Client: The target is the phage tail assembly protein.

Target sequence: MEQKEIILDTPIQRGETTISSLIVRSPKKAAHLRGLNTMDIVQMNVDTLIKLLPRITDLTEKEVGDMDPADLLKAGVVVVGFLMGSQQEAYLTA

Starting binder: MSIAEEVLKYFEEVAKSPGFSEFARIYISIFKLVRETEDISDELAESFKENFERLLELFKEKRQ

Predicted starting complex, target first:
């Protein structure tokens, strides 16, 4: 399955564990996109990304909401790359 | 000139600025990709600009 690792500029502290990188998975399932507007994701709408990323990473919604904006942008770029390719294929097969 | 063309030119001008060029180029790439898949309405182009500016402001606040 498609996924990409990003290096966090601001590591996330989870108790005694420090998270320095993030695996972002392709949102291949309908459940990943449920209730979300795909074009809001493409525009990197902050509220939408905070809802989406917990579904396709190991982070919680609280952790995503506390991310450094630069890291949130990095994750968003990865998602848009997956979505634009996947969205075109889904559009053509639907 | 359409609003979509104006918004793209705005992103291109920000891309010339030191410190924000990579951020702006990301939006240029995305905007052009969307344009290849659909016509960008005035409303969508303005929404792109608003989301760009919202993230840019958060980015600037973090860099105090």
């Amino acid at each position: 399955m498609e996924q990409k690792e990003i290096i966090l500029d601001t590591p996330i502290q989870r108790g005694e564990t420090t998270i320095s990188s993030l695996i972002v998975r392709s949102p291949k399932k309908a459940a990943h996109l449920r209730g979300l507007n795909t074009m809001d994701i493409v525009q990197m709408n902050v509220d939408t990304l905070i809802k989406l990323l917990p579904r396709i990473t190991d982070l919680t919604e609280k952790e995503v909401g506390d991310m450094d904006p630069a890291d949130l942008l990095k994750a968003g770029v990865v998602v848009v790359g997956f979505l634009m390719g996947s969205q075109q294929e889904a559009y053509l097969t639907a | 000139m359409s609003i979509a063309e104006e918004v793209l030119k705005y992103f291109e001008e920000v891309a010339k600025s030191p410190g924000f060029s990579e951020f702006a180029r990301i939006y240029i790439s995305i905007f052009k990709l969307v344009r290849e898949t659909e016509d960008i309405s005035d409303e969508l182009a303005e929404s792109f600009k608003e989301n760009f500016e919202r993230l840019l402001e958060l980015f600037k606040e973090k860099r105090q």

Consultant: Every structure and outcome here comes from comparing computed models of the interface, and none is measured.

Client: Is predicted binding worse or better with F23Y+I30L+F48T in the binder?

Consultant: Far worse than the starting design, our first reference. Binder F23, I30 and F48 rest against target L73, V42 and Q43 respectively, and the variant has no reliable placement. Losing the large ring at 48 may matter, but the replacements cannot be judged separately.

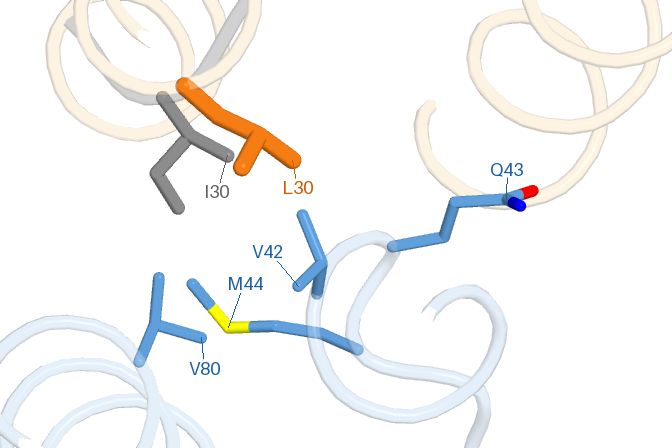
I30L laid onto the earlier pose, with the old side chain gray, the new orange, and target V42, Q43, M44 and V80 blue. Here and below, any dashes link polar atoms that lie close in one sampled model; some don't hold up in repeat predictions, and the text doesn't count them.

Client: Is R54K+L58V+K62E harmful or helpful?

Consultant: Very harmful, the predictions suggest. Along binder helix 3, R54 forms a salt bridge with target D47, L58 meets target P69, and K62 meets target D68 and P69. The variant finds no convincing fit, perhaps partly because glutamate brings a negative charge near D68.

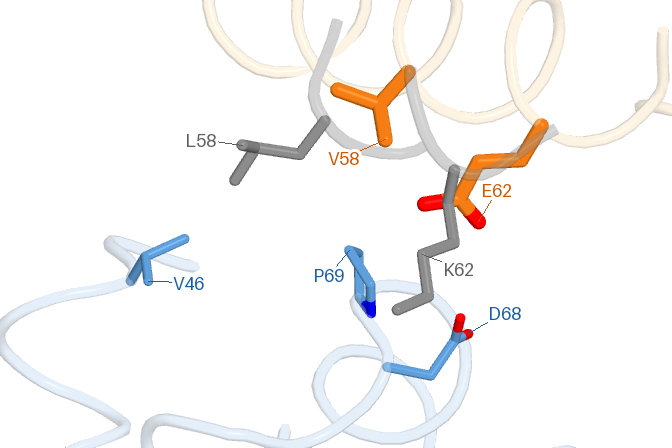
K62E and L58V beside target V46, D68 and P69.

Client: Would the I26S variant bind better or worse than the reference?

Consultant: Far worse, as modelled. I26, on binder helix 2, lies against target L73 and V77, and with serine the docking becomes uncertain. This version of the binder seems to depend on that hydrophobic contact.

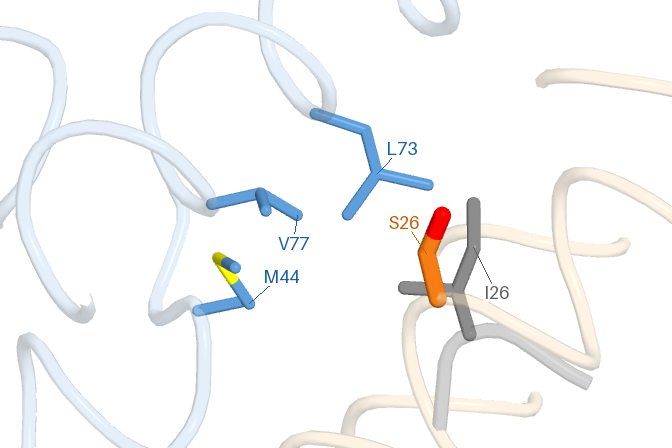
I26S with target M44, L73 and V77.

Client: Categorise Y27F: affinity-enhancing, affinity-reducing or affinity-neutral.

Consultant: Affinity-enhancing in the prediction, so it becomes the reference. This helix 2 ring stays against target M44 but gives up its hydrogen bond to the backbone of target Q43, while binder F23 eases away from target L73. Those losses do not explain the gain, though the hydroxyl may suit its greasy surroundings poorly.

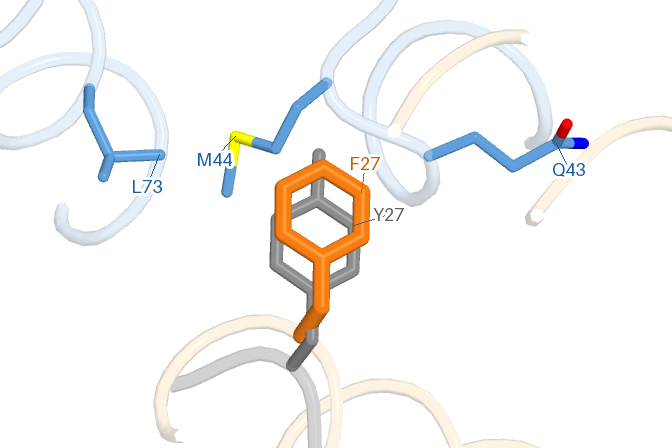
Y27F with target Q43, M44 and L73.

Client: Is L33V+F48D+L58M a gain or a loss for binding, in your view?

Consultant: A large predicted loss, with no dependable pose. In the reference, binder L33 touches target M84, F48 touches target Q43, and L58 touches target V46 and P69. Burying aspartate in place of an aromatic ring is a plausible cause, though not an isolated one.

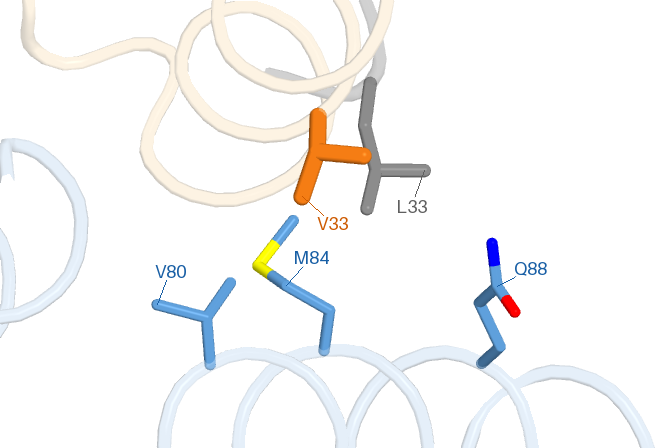
L33V laid onto the earlier pose, near target V80, M84 and Q88.

Client: Up, down or flat: binding after V34A?

Consultant: Sharply down, by computation. V34, on binder helix 2, only grazes target V42 and M84, yet alanine leaves the complex unresolved. Such light contacts hardly explain this; valine may also support the binder's own fold.

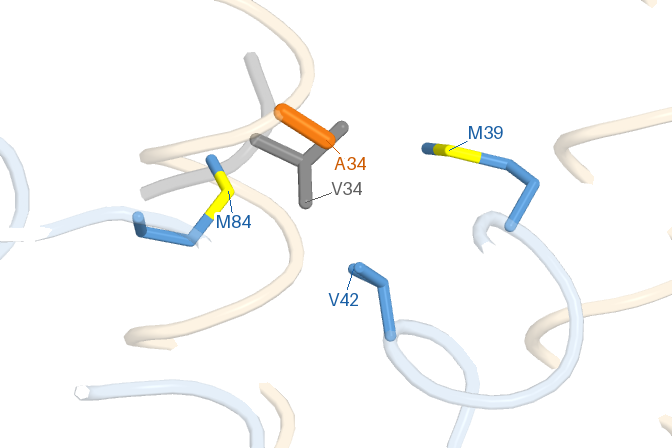
V34A near target M39, V42 and M84.

Client: Is binding worse or better with K62V?

Consultant: Far worse, as predicted. Valine keeps the contact with target P69 but misses D68, and binder L58 loses target V46. A long, positive side chain probably suits this acidic spot better.

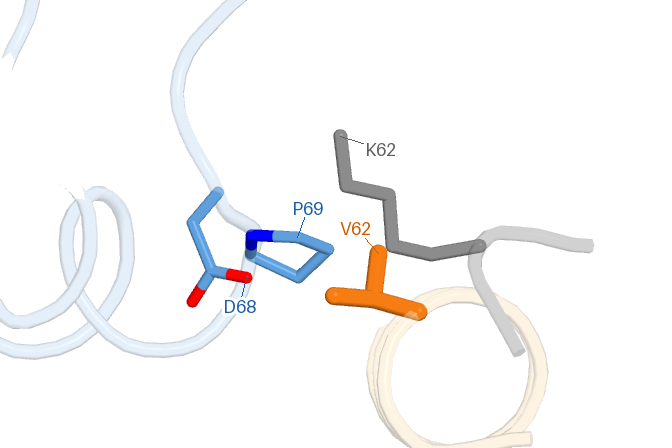
K62V beside target D68 and P69.

Client: Is F23V+L33M+S47G harmful or helpful?

Consultant: Helpful, according to the models, and all three join Y27F in the reference. Binder V23 sits against target L73, which F23 only brushed; M33 keeps the contact with target M84; and G47 gives up serine's hydrogen bond to target Q43. Binder F27, I30 and F48 gain packing on target Q43, V80 and V42 respectively. The helices may seat more closely, but no single replacement can take the credit.

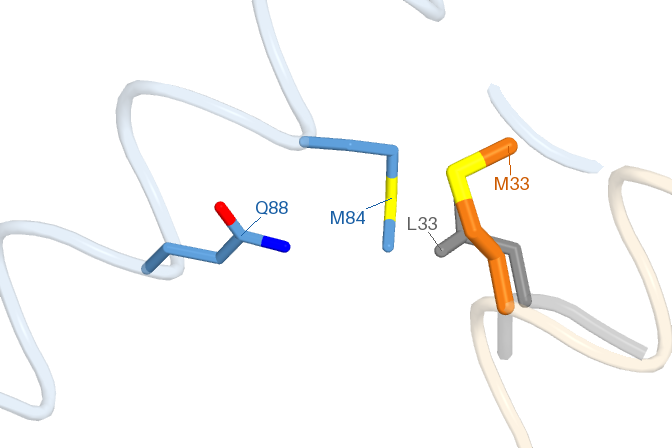
L33M beside target M84 and Q88.

Client: Would the L58H variant bind better or worse than the reference?

Consultant: Far worse is the expectation. Leucine spans target V46 and P69, whereas histidine keeps only V46. The binder shifts, its I26 leaves target V77, and its E22 approaches the like-charged target D9. A polar ring seems ill suited to this hydrophobic patch.

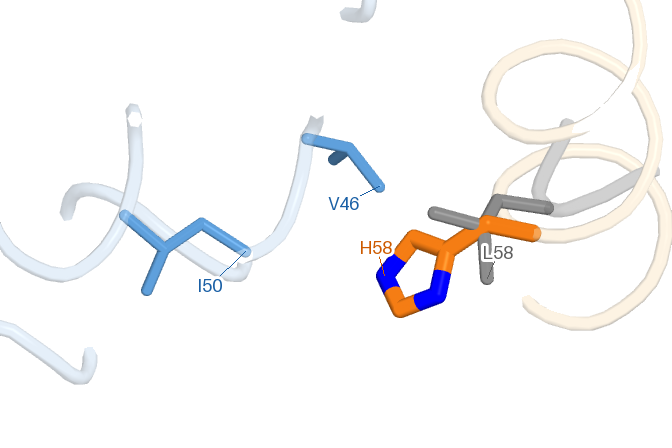
L58H near target V46 and I50, with the old binder laid onto the new pose.

Client: How would you categorise N51K for affinity?

Consultant: Strongly affinity-reducing, as computed. N51, on binder helix 3, hydrogen-bonds to target Q43 and N45 and nestles against M44. With lysine, no trustworthy arrangement emerges, presumably because a long, charged chain cannot mimic that compact amide.

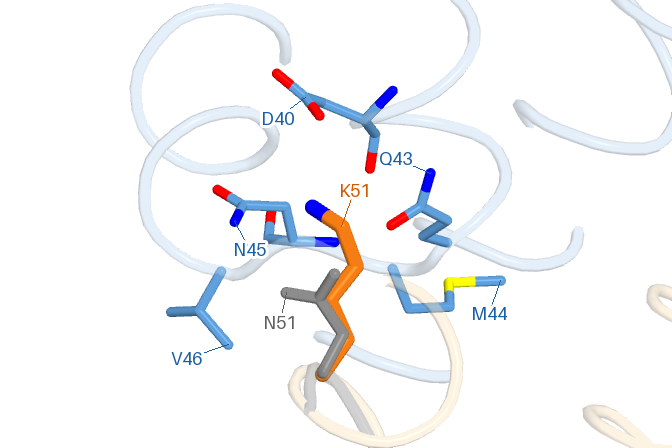
N51K laid onto the earlier pose, near target Q43, M44 and N45.

Client: Is L44P+R54A+K62R a gain or a loss?

Consultant: Seemingly a wash in the predictions, so the reference stays. On binder helix 3, P44 trades packing on target M39 and Q43 for a backbone hydrogen bond to Q43, and R62 adds a salt bridge to target D68. Neither R54 nor A54 holds a steady contact here. Gains and losses may cancel.

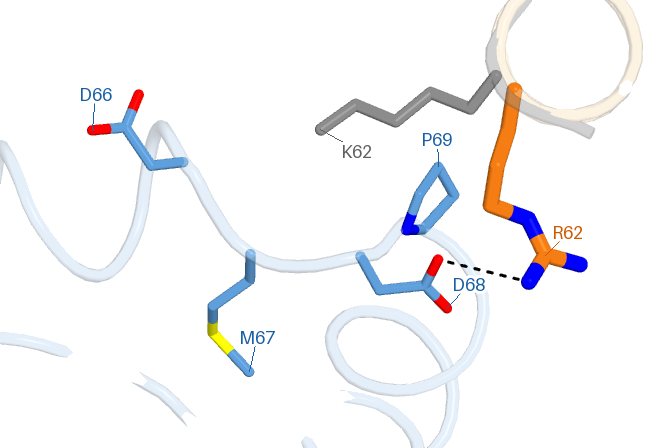
K62R with target D66, M67, D68 and P69.

Client: Up, down or flat after R54K+L58I+K62V?

Consultant: Predicted binding is down. Binder K54 skims target N45 and D47, I58 still meets target V46 and P69, and V62 still meets P69. The contacts change too little to explain the drop.

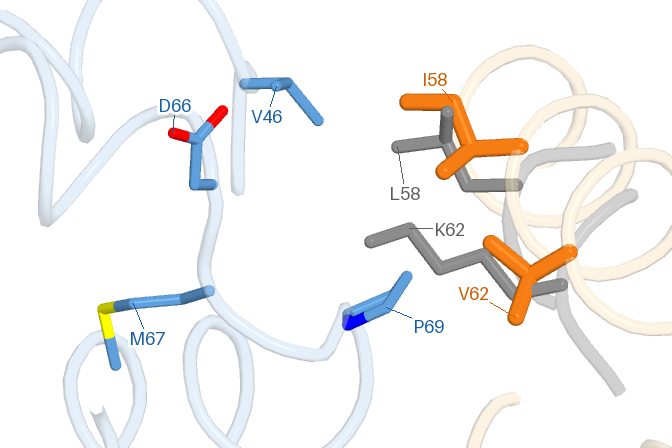
L58I and K62V with target V46, D66, M67 and P69.

Client: Is binding worse or better with I26F+L44I+F48Q?

Consultant: Far worse in the model, with no settled placement. In the reference, binder I26 covers target L73 and V77, L44 covers target M39 and Q43, and F48 covers target V42 and Q43. Crowding at 26 or losing the ring at 48 could be responsible.

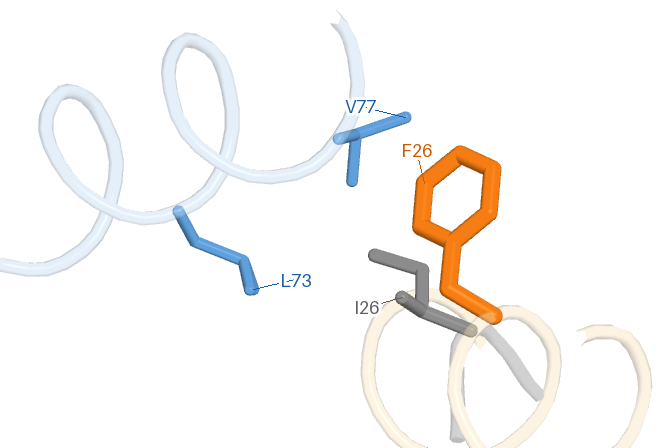
I26F laid onto the earlier pose, beside target L73 and V77.

Client: Is I26S harmful or helpful on the current reference?

Consultant: Neither, apparently: predicted binding is about the same, and I26 stays. Serine keeps target L73 but loses V77, and binder L55 loses target V46. This replacement badly hurts the starting design, so the changes since adopted may make the interface less reliant on it.

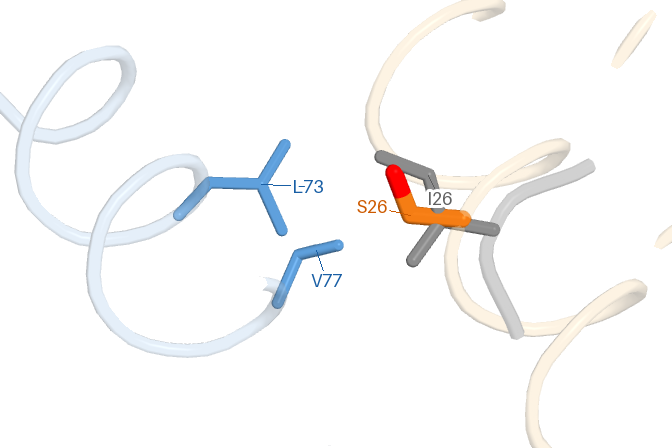
I26S beside target L73 and V77.

Client: Would the N51Q variant bind better or worse than the reference?

Consultant: Far worse, by prediction. Glutamine still touches target Q43 and N45, but the hydrogen bonds disappear. The amide is the same, just one carbon farther out, so exact reach appears to matter.

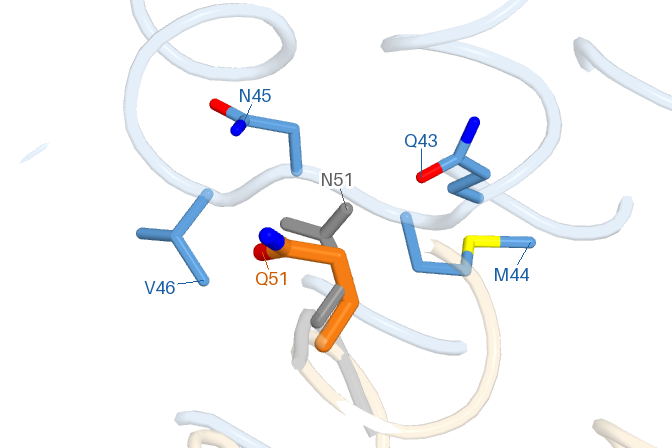
N51Q with target Q43, M44, N45 and V46.

Client: Categorise L44I alone: enhancing, reducing or neutral?

Consultant: Affinity-enhancing, as modelled, and it enters the reference. Isoleucine stays on target M39 and exchanges packing on target Q43 for a backbone hydrogen bond. Binder K62 regains target D68, while I30 loses target M44 and F48 loses target V42. The branched shape may seat helix 3 more favorably, a benefit hidden in I26F+L44I+F48Q.

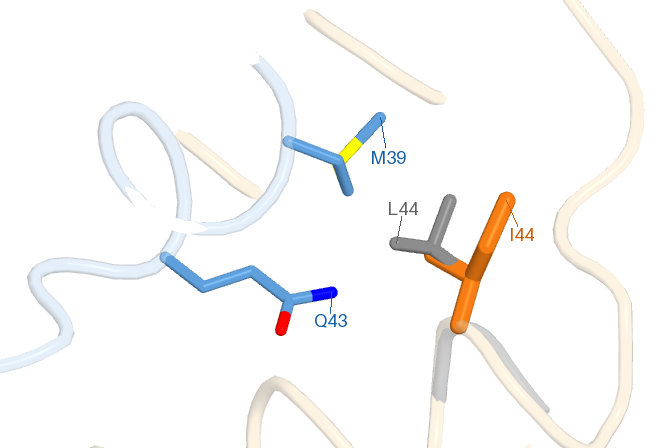
L44I beside target M39 and Q43.

Client: Is S29I+I30V+E38M a gain or a loss, in your view?

Consultant: A large computed loss. Binder I29 reaches target Y91, loop residue M38 settles on target M39, and V30 swaps target V42 for M44. Meanwhile binder I26 loses target V77, F27 loses target Q43, and N51 loses its hydrogen bond to Q43. New contacts at the edge apparently cannot repay a disturbed center.

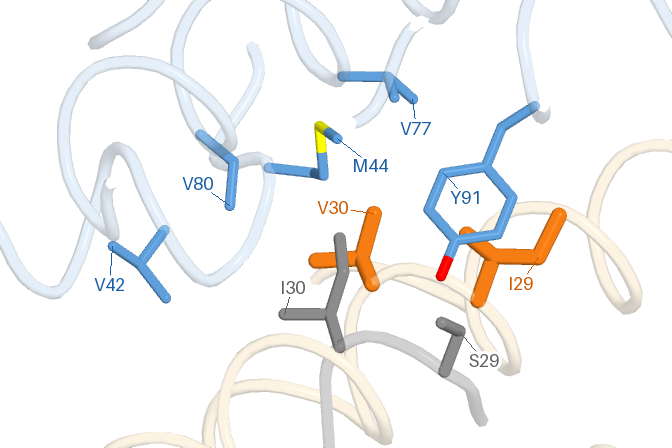
I30V and S29I with target V42, M44, V77, V80 and Y91.

Client: Up, down or flat: binding after E22G+I26S+S29I?

Consultant: Down, the models say. On binder helix 2, G22 and I29 gain only glancing contact with target L73 and Y91 respectively, and S26 loses target V77. Binder K62 also loses target D68. Glycine may loosen the helix, though its effect is not isolated.

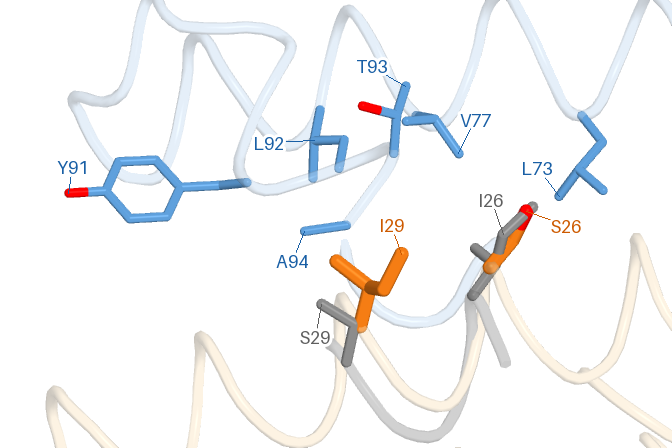
I26S and S29I with target L73, V77 and Y91.

Client: Is binding worse or better with F20Y+I26S+E53N?

Consultant: Neither; predicted binding is essentially unchanged, and the reference stands. Binder positions 20, in a loop, and 53, on helix 3, make no lasting target contact before or after. S26 only brushes target L73 and V77, which again seems tolerated.

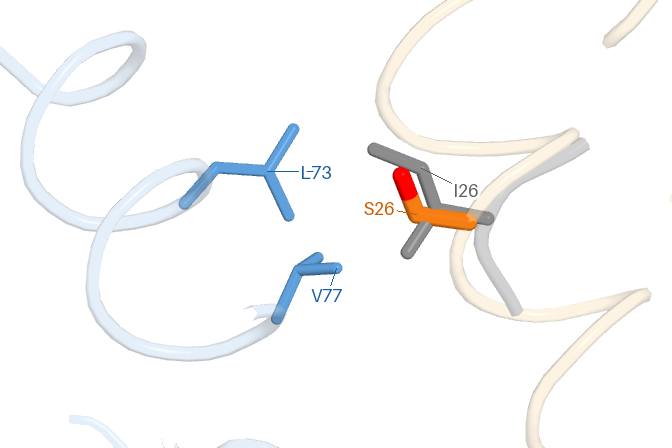
I26S near target L73 and V77.

Client: Which design is best overall?

Consultant: The one carrying F23V+Y27F+L33M+L44I+S47G. It is predicted to bind far better than the start, with a confidently modelled interface.

Final binder: MSIAEEVLKYFEEVAKSPGFSEVARIFISIFKMVRETEDISDEIAEGFKENFERLLELFKEKRQ

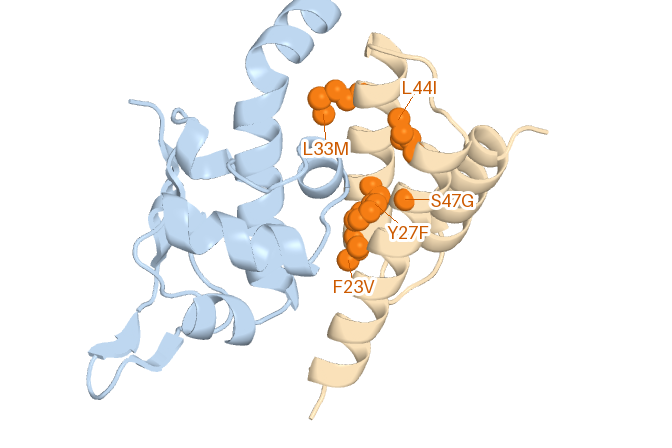
The final complex, with the target pale blue, the binder pale orange and side chains that differ from the start as orange spheres.

Client: What does this target want from a binder?

Consultant: The predictions favor a hydrophobic face on binder helix 2: V23 and I26 against target L73, F27 against target Q43 and M44, I30 against target V42 and V80, and M33 against target M84 and Q88. Phenylalanine beats tyrosine at 27, and valine beats alanine at 34. Position 26 tolerates serine in the improved designs, without benefit.

On helix 3, they favor I44 against target M39, an aromatic F48 beside target Q43, and the short amide of N51 hydrogen-bonding to target Q43 and N45. Farther along, they favor leucine at 58, between target V46 and P69, and a long, positive residue at 62, near target D68.

They disfavor longer side chains at binder position 51, histidine at 58 and valine at 62. Polar replacements at 48 also look risky, although they only appear alongside other changes. Extra contacts at the rim seem a poor trade when they cost the central packing and hydrogen bonds around target Q43.